Side-chain variants of a minibinder against a Lentzea ABFB domain-containing protein

The starting design was a 76-residue minibinder that set two helices and an N-terminal loop against strands and loops of its target, an alpha-L-arabinofuranosidase B (ABFB) domain-containing protein from Lentzea. None of these binders was made or assayed; all structures and binding effects were predicted.

Target sequence: MKVLAFAALLSTTVVAPVQEFSFEAEANARPVHSRSANWSAPAEEIRVGLRRSDNTIRIHAEHNGLQDYILVELSRHDGQLITAGSYDDEKVTVFGDGFVCTDDTAGFTVDRVEYNADGWTDVFAASITHTCGDQPFNAFRARVDFHR

Starting binder sequence: NEEEEEMFRLVEVNVEELEALLEEVKREGVSEGLVSLLKHLIKTAEGGKIPKLQYRILKYHTAVYRKMLAEKYARQ

A model of the two together, with the target as the first chain:
């Protein structure tokens, strides 16, 4: 009985930290221009956090320090906390290469998000689509998988 | 938790100085990115404060801009 109970507790596995950010940018995407990459810790730095004042989730990814970074901010127009689900008319701001562009009609699908007791984000898994301007082929698509 | 603290830490900025830099950068025409960044920071600086990460990004790209500007005038 104790061995089975211990084995059952061990089967509730502690998921190893996952900190991954991948993206694909079309030819006219801004601010991230015409490239794709898969970034992951520890080679790259990935951070995800919540700004409680407006419930913005911030995703910060650096490949080579400030020489190659992407910052993505997700928020809902109504200011509510982002929960798991699909959103297709919300706000995504992308910073990269010195440029900033906000898509006020962006979509994102959140597979999982867990906020800790202090309000920080422990888990965030989402797919994001962002467009900037009116040129064709301007989509920036990103996937983040973050487990603390 | 150093990384989370850095992400949310706010720093003071002089918005009037940012506005002046924006007008200079628009006039010089060498960095569309820095124009974009400055417009955003001016618009979103609440109470004259921006996140430390965004301040670091600003300082980095201002330095890049200053090098581009120096090279431009060296060719004249």
């Amino acid at each position: 009985m104790k061995v089975l109970a211990f084995a059952a507790l061990l089967s509730t596995t502690v998921v190893a930290p996952v900190q991954e950010f991948s993206f694909e940018a079309e030819a006219n995407a801004r601010p991230v221009h015409s490239r794709s990459a898969n970034w992951s810790a520890p080679a790259e730095e990935i951070r995800v956090g919540l700004r409680r004042s407006d419930n913005t989730i911030r995703i910060h990814a650096e490949h080579n320090g400030l020489q190659d970074y992407i910052l993505v901010e997700l928020s809902r127009h109504d200011g509510q906390l982002i929960t798991a689900g699909s959103y297709d008319d919300e706000k995504v701001t992308v910073f990269g290469d010195g440029f900033v562009c906000t898509d006020d009609t962006a979509g994102f699908t959140v597979d999982r998000v867990e906020y800790n007791a202090d309000g920080w984000t422990d888990v965030f898994a989402a797919s994001i689509t962002h467009t900037c301007g009116d040129q064709p082929f301007n989509a920036f698509r990103a996937r983040v998988d973050f487990h603390r | 938790n150093e990384e989370e603290e850095e992400m949310f830490r706010l720093v003071e900025v002089n918005v009037e100085e940012l506005e002046a830099l924006l007008e200079e950068v628009k006039r010089e025409g060498v960095s569309e990115g820095l124009v974009s960044l400055l417009k955003h920071l001016i618009k979103t600086a609440e109470g004259g404060k921006i996140p430390k990460l965004q301040y670091r990004i600003l300082k980095y790209h201002t330095a890049v801009y200053r090098k581009m500007l120096a090279e431009k005038y060296a060719r004249q």

Binder helix 2 lay on target Phe95, Phe99 and Val100, while helix 3 reached from Phe95 across Tyr69 and Leu71 to Leu66. The binder's N-terminal loop met target Gly49, Arg58 and Trp120. Each mutant was compared with the working design, the best sequence up to that point.

1. Binder Glu3, a loop residue that only grazed target Arg47, was changed to Tyr. Predicted affinity was essentially unchanged, and the edit was not kept. The tyrosine found no lasting partner, suggesting that this position contributed little.

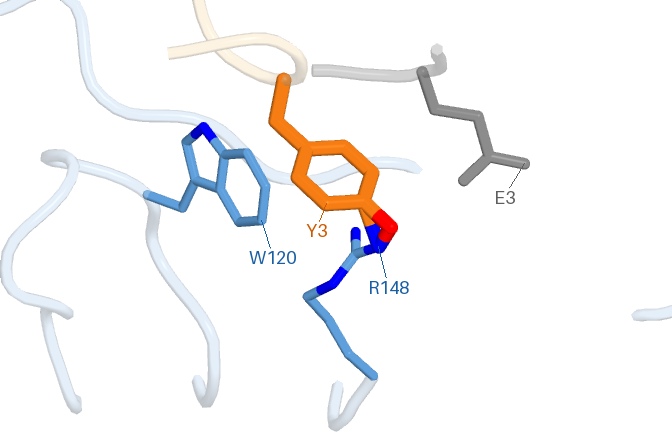
Glu3 to Tyr near target Trp120 and Arg148, with the old binder overlaid on the new pose (old side chain gray, new orange, target residues blue). Throughout, dashed lines are the polar contacts of just the one model drawn; the text follows the consensus of the predictions, so the two can differ.

2. Ser36 to Asp altered a helix 2 residue that rested on target Phe99 and hydrogen-bonded to the Val100 backbone. The mutant matched the working design in silico and was set aside. Aspartate kept the Phe99 contact but lost the hydrogen bond, which was apparently dispensable.

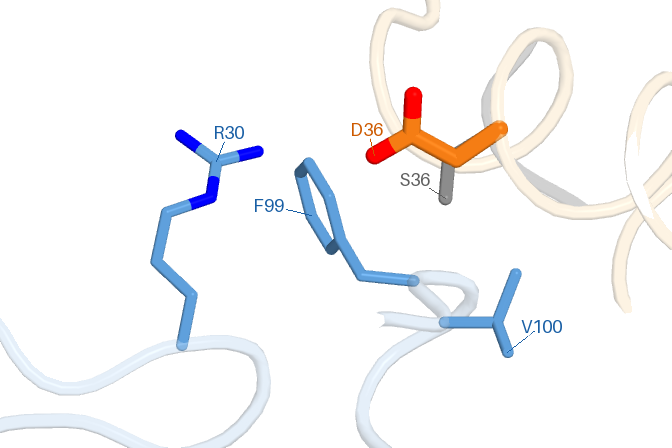
Ser36 to Asp, with target Arg30, Phe99 and Val100.

3. Leu34 in helix 2, in marginal contact with target Gly98, was changed to Lys. Predicted binding was weaker. Lysine formed a salt bridge with target Asp97 and touched Phe99, and binder Leu37 gained a backbone hydrogen bond to target Gly98. However, binder Glu32 lost target Phe99 and binder Leu53 lost target Leu71, so the new pairing may have shifted the helices unfavorably.

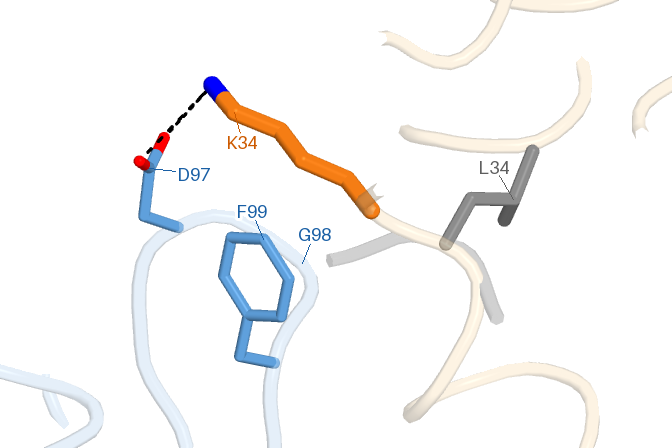
Leu34 to Lys, with target Asp97, Gly98 and Phe99.

4. Leu37 to Pro replaced a helix 2 side chain seated against target Phe95 and Val100. Predicted affinity decreased sharply. The binder could no longer be placed reliably, probably because proline both disturbed the helix and removed a hydrophobic anchor.

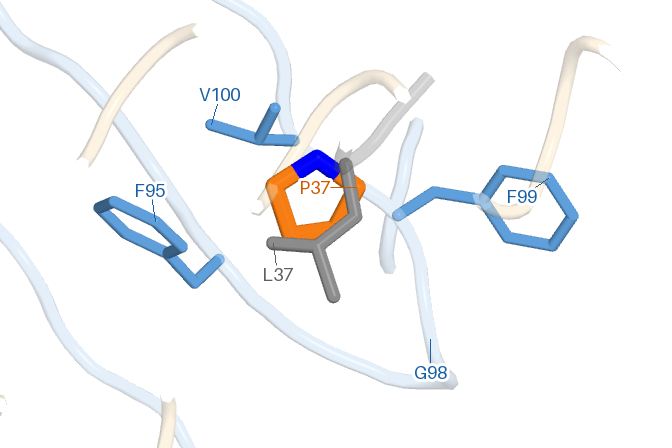
Leu37 to Pro, with target Phe95, Gly98, Phe99 and Val100.

5. Arg56 in helix 3, which touched target Leu66 and lay near the like-charged Arg47, was changed to Pro. This mutant underperformed by a wide margin in silico. Proline hardly reached Leu66, and binder Leu37, Leu53 and Gln54 lost their respective contacts with target Phe95, Leu71 and Glu73. Such scattered losses suggested a distorted helix, as proline lacks the amide hydrogen used in helical hydrogen bonding.

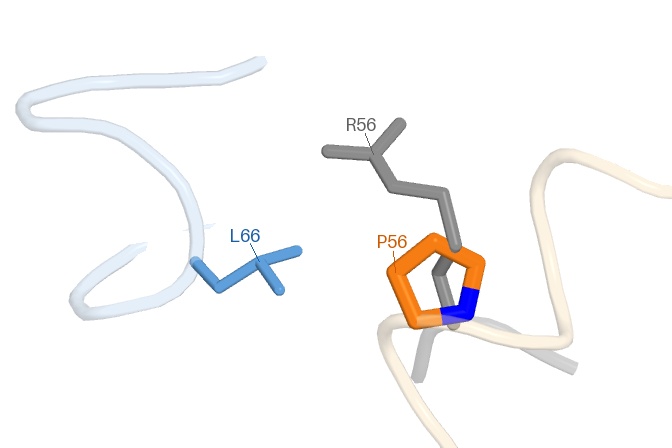
Arg56 to Pro, with target Leu66.

6. Gln54 to Trp enlarged a helix 3 residue that hydrogen-bonded to target Glu73 and leaned on Phe95. Predicted affinity decreased. Tryptophan contacted target Leu71 and Phe95 but made no bond to Glu73. Its bulk may have fitted poorly, with the extra nonpolar contact failing to compensate.

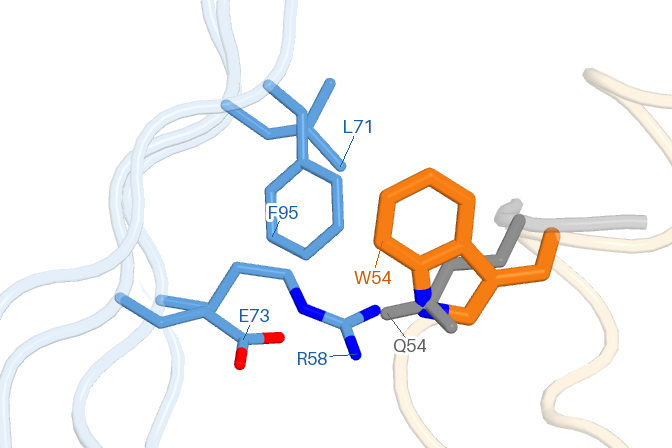
Gln54 to Trp, with target Arg58, Leu71, Glu73 and Phe95.

7. Binder Leu37, on target Phe95 and Val100, was changed to Glu. Predicted binding was much weaker, and no dependable bound arrangement emerged. Because glutamate suits helices, the likely cause was the cost of burying a charge against a nonpolar patch.

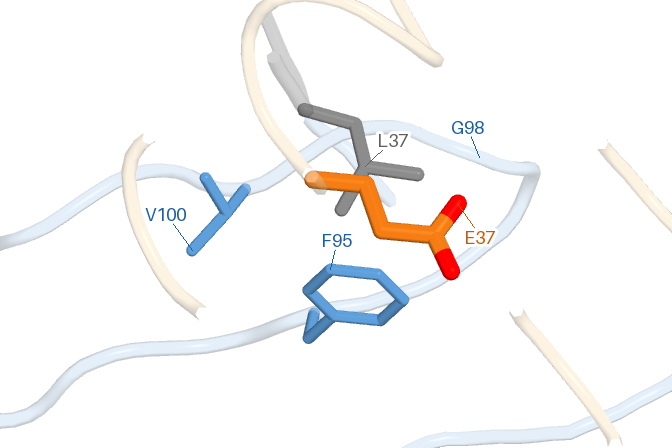
Leu37 to Glu, with target Phe95, Gly98 and Val100.

8. Met7 to Gln changed a binder loop residue that lay against target Arg58 and hydrogen-bonded to it through the main chain. Predicted affinity held steady, and the edit was not retained. Glutamine lay against target Arg47 instead, apparently an even exchange.

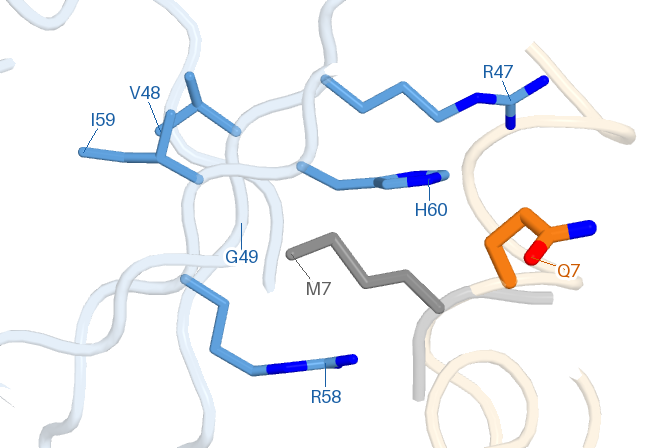
Met7 to Gln, with target residues including Arg47, Arg58 and His60.

9. Tyr60 in helix 3, which covered target Leu66 and Gln67, was changed to Trp. The two designs performed alike in silico, so tyrosine stayed. Tryptophan preserved both contacts and added a hydrogen bond to the Leu66 backbone. Either aromatic ring seemed adequate for this target loop.

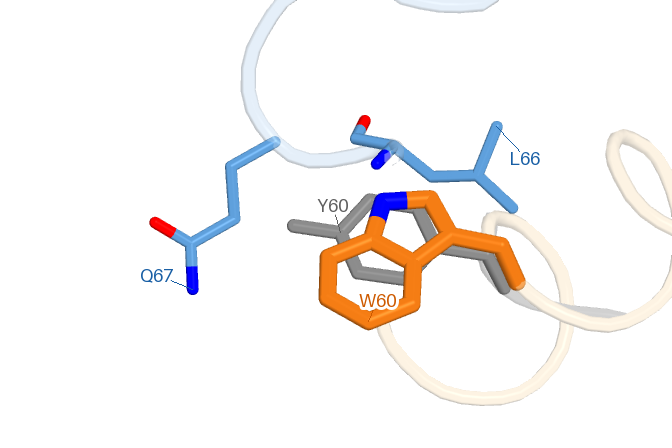
Tyr60 to Trp, with target Leu66 and Gln67.

10. Binder Met7, the loop partner of target Arg58, was changed to His. Predicted binding was about as strong as before, and methionine remained. Histidine met target Arg47 and His60, and binder Phe8 also reached Arg47. The loop appeared to have several comparable ways of settling.

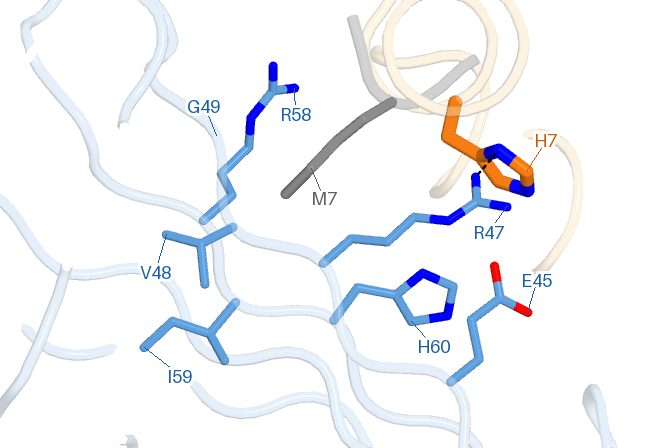
Met7 to His, with target residues including Arg47, Arg58 and His60.

11. Tyr60 to Glu put an acid in place of the binder ring lying over target Leu66 and Gln67. A large decrease in predicted affinity followed. Glutamate made no persistent contact, and gains elsewhere, including a salt bridge from binder Glu3 to target Arg47, did not compensate. The site probably needed the broad surface that tyrosine and tryptophan share.

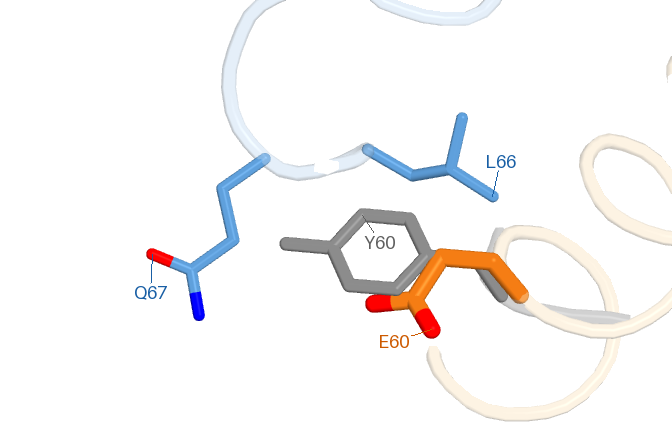
Tyr60 to Glu, with target Leu66 and Gln67.

12. Leu53 in helix 3, nestled against target His60 and Leu71, was changed to Val. The mutant outperformed the working design in silico and replaced it. Valine touched the same residues, so the contacts did not explain the gain; a shorter side chain may have fitted more easily against the strands.

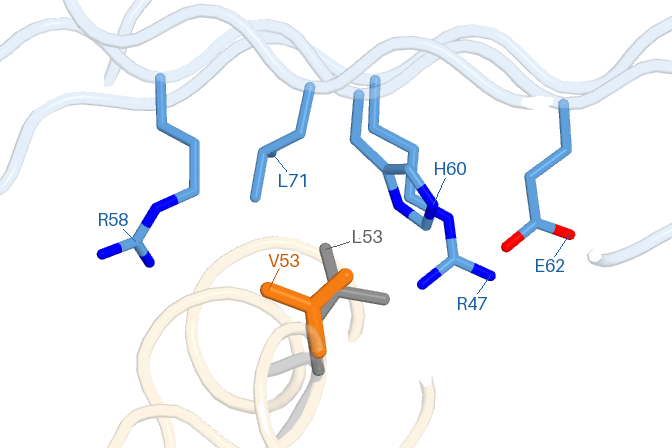
Leu53 to Val, with target Arg47, Arg58, His60, Glu62 and Leu71.

13. Binder Arg56, which now formed a salt bridge with target Glu62 as well as touching Leu66, was changed to Val. Predicted binding became weaker. The Leu66 contact survived, but the salt bridge disappeared and binder Val53 lost target Leu71. Arginine's reach and charge, or its greater helix propensity, probably helped seat helix 3.

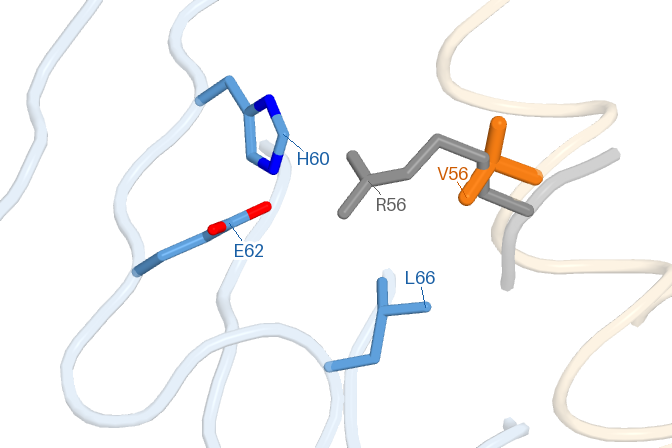
Arg56 to Val, with target His60, Glu62 and Leu66.

14. Leu41 to Thr altered a helix 2 residue with no sustained contact with the target. Predicted affinity increased, and the edit was carried forward. Threonine had no regular partner either, and binder Gln54 lost its hydrogen bond to target Glu73. The contacts offered no explanation, although a change in the binder's internal packing was possible.

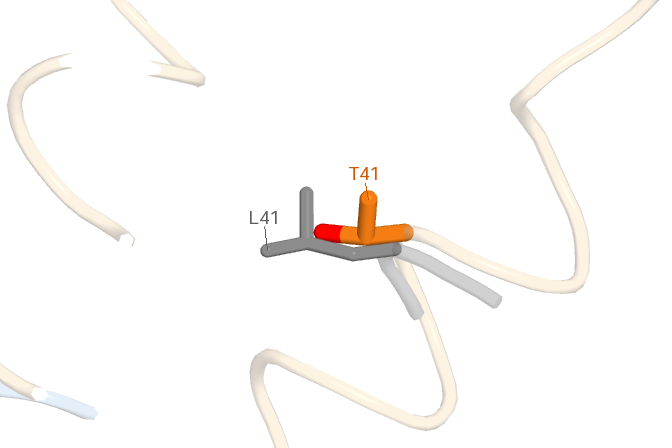
Leu41 to Thr, with no target residue near enough to be drawn.

15. Phe8 in the binder loop, lying on target Gly49 and Arg58, was changed to Tyr. In silico, the mutant underperformed severely. Yet tyrosine kept both contacts, reached target Trp120 and hydrogen-bonded to the Gly49 backbone, while binder Glu32 gained a salt bridge to target Arg30. These contacts did not account for the loss; burying the hydroxyl may have cost more than its bond returned.

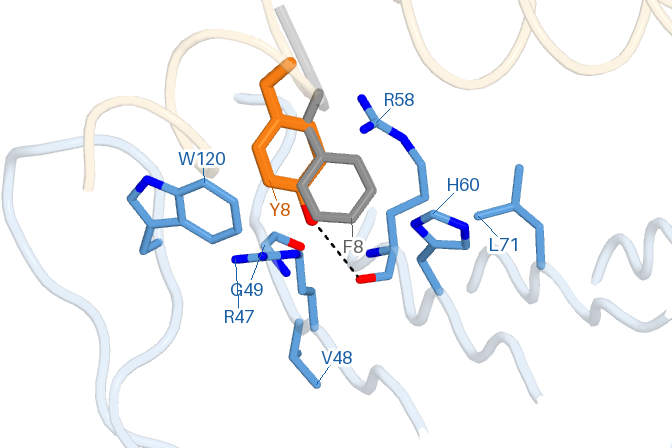
Phe8 to Tyr, with target residues including Gly49, Arg58 and Trp120.

16. His40 to Tyr exchanged rings at a helix 2 position facing target Phe95 and Val100. Predicted affinity scarcely moved, and histidine was retained. Tyrosine additionally touched target Thr93, but binder Val53 lost target Leu71, and the two changes perhaps canceled.

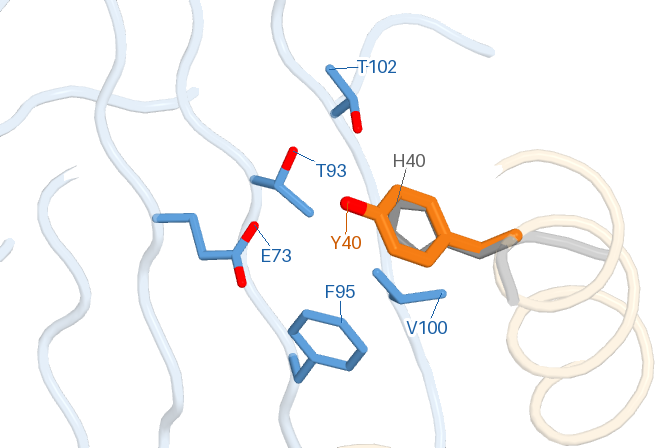
His40 to Tyr, with target Glu73, Thr93, Phe95, Val100 and Thr102.

17. Binder Leu37, at this stage resting on target Phe95, was changed to Ile. The mutant was level with the working design in silico and was not adopted. Isoleucine contacted target Gly98 and Phe99, while binder Ile57 took up Phe95. Set beside the proline and glutamate mutants, this suggested that a helix-compatible hydrophobic residue mattered more than its exact shape.

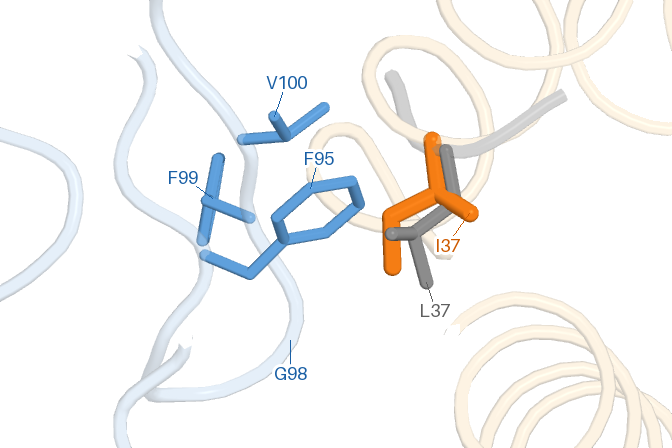
Leu37 to Ile, with target Phe95, Gly98, Phe99 and Val100.

18. Glu4 to Gly removed a binder loop side chain that lay against target Trp120. Predicted binding was stronger, and this mutant became the working design. Glycine only brushed Trp120, and binder Glu3 lost its contact with target Arg47. No new contact explained the result; greater backbone freedom or less charge in this acidic stretch may have helped.

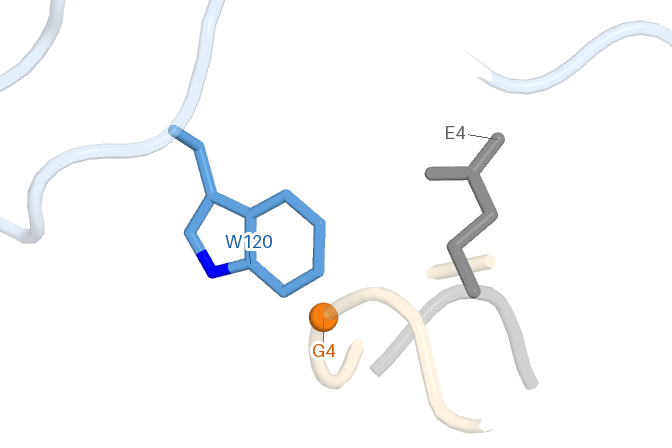
Glu4 to Gly near target Trp120, with the old binder overlaid on the new pose.

19. Glu5 in the binder loop, in contact with target Trp120, was changed to Val. Predicted affinity decreased, so glutamate stayed. Valine also touched Trp120, leaving the cause unclear, though its branching may have restricted the loop.

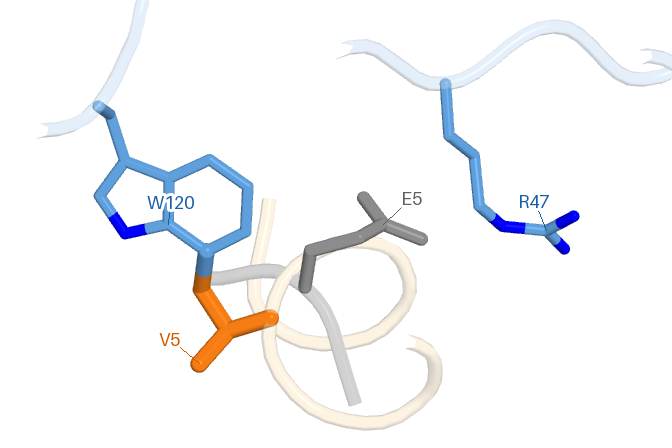
Glu5 to Val, with target Arg47 and Trp120.

The best design combined Leu53 to Val, Leu41 to Thr and Glu4 to Gly. It far outperformed the starting design in silico, and its interface was modeled with confidence.

Final binder sequence: NEEGEEMFRLVEVNVEELEALLEEVKREGVSEGLVSLLKHTIKTAEGGKIPKVQYRILKYHTAVYRKMLAEKYARQ

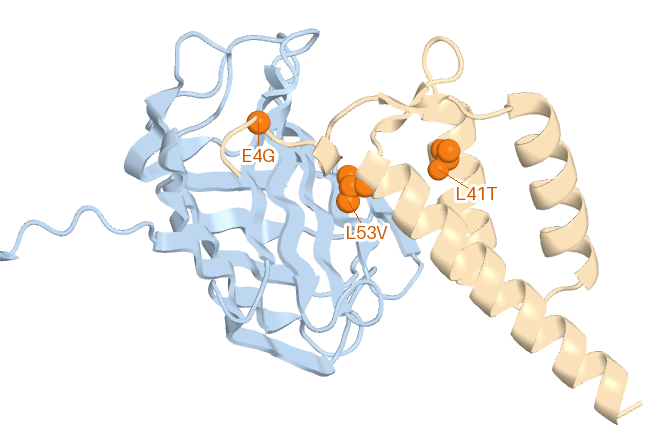
The final complex, with the target pale blue, the binder pale orange and side chains that differ from the start as orange spheres.

Overall, the predictions favored a largely nonpolar interface with three sensitive binder positions: leucine or isoleucine at 37 for the target patch from Phe95 to Val100, a large aromatic at 60 over target Leu66, and phenylalanine at 8 against target Gly49 and Arg58. In helix 3 they preferred compact valine at 53 against target His60 and Leu71, glutamine over tryptophan at 54, and arginine at 56. Binder Ile57 and His61 engaged target Tyr69 but were never varied. Binder positions 3, 7, 36 and 40 tolerated the edits tried, while Gly4, Glu5 and Thr41 were preferred for reasons the contacts left open. The predictions disfavored proline in the contacting helices, acids at 37 or 60, lysine at 34 and a ring hydroxyl at 8, even where the edit added a hydrogen bond or salt bridge.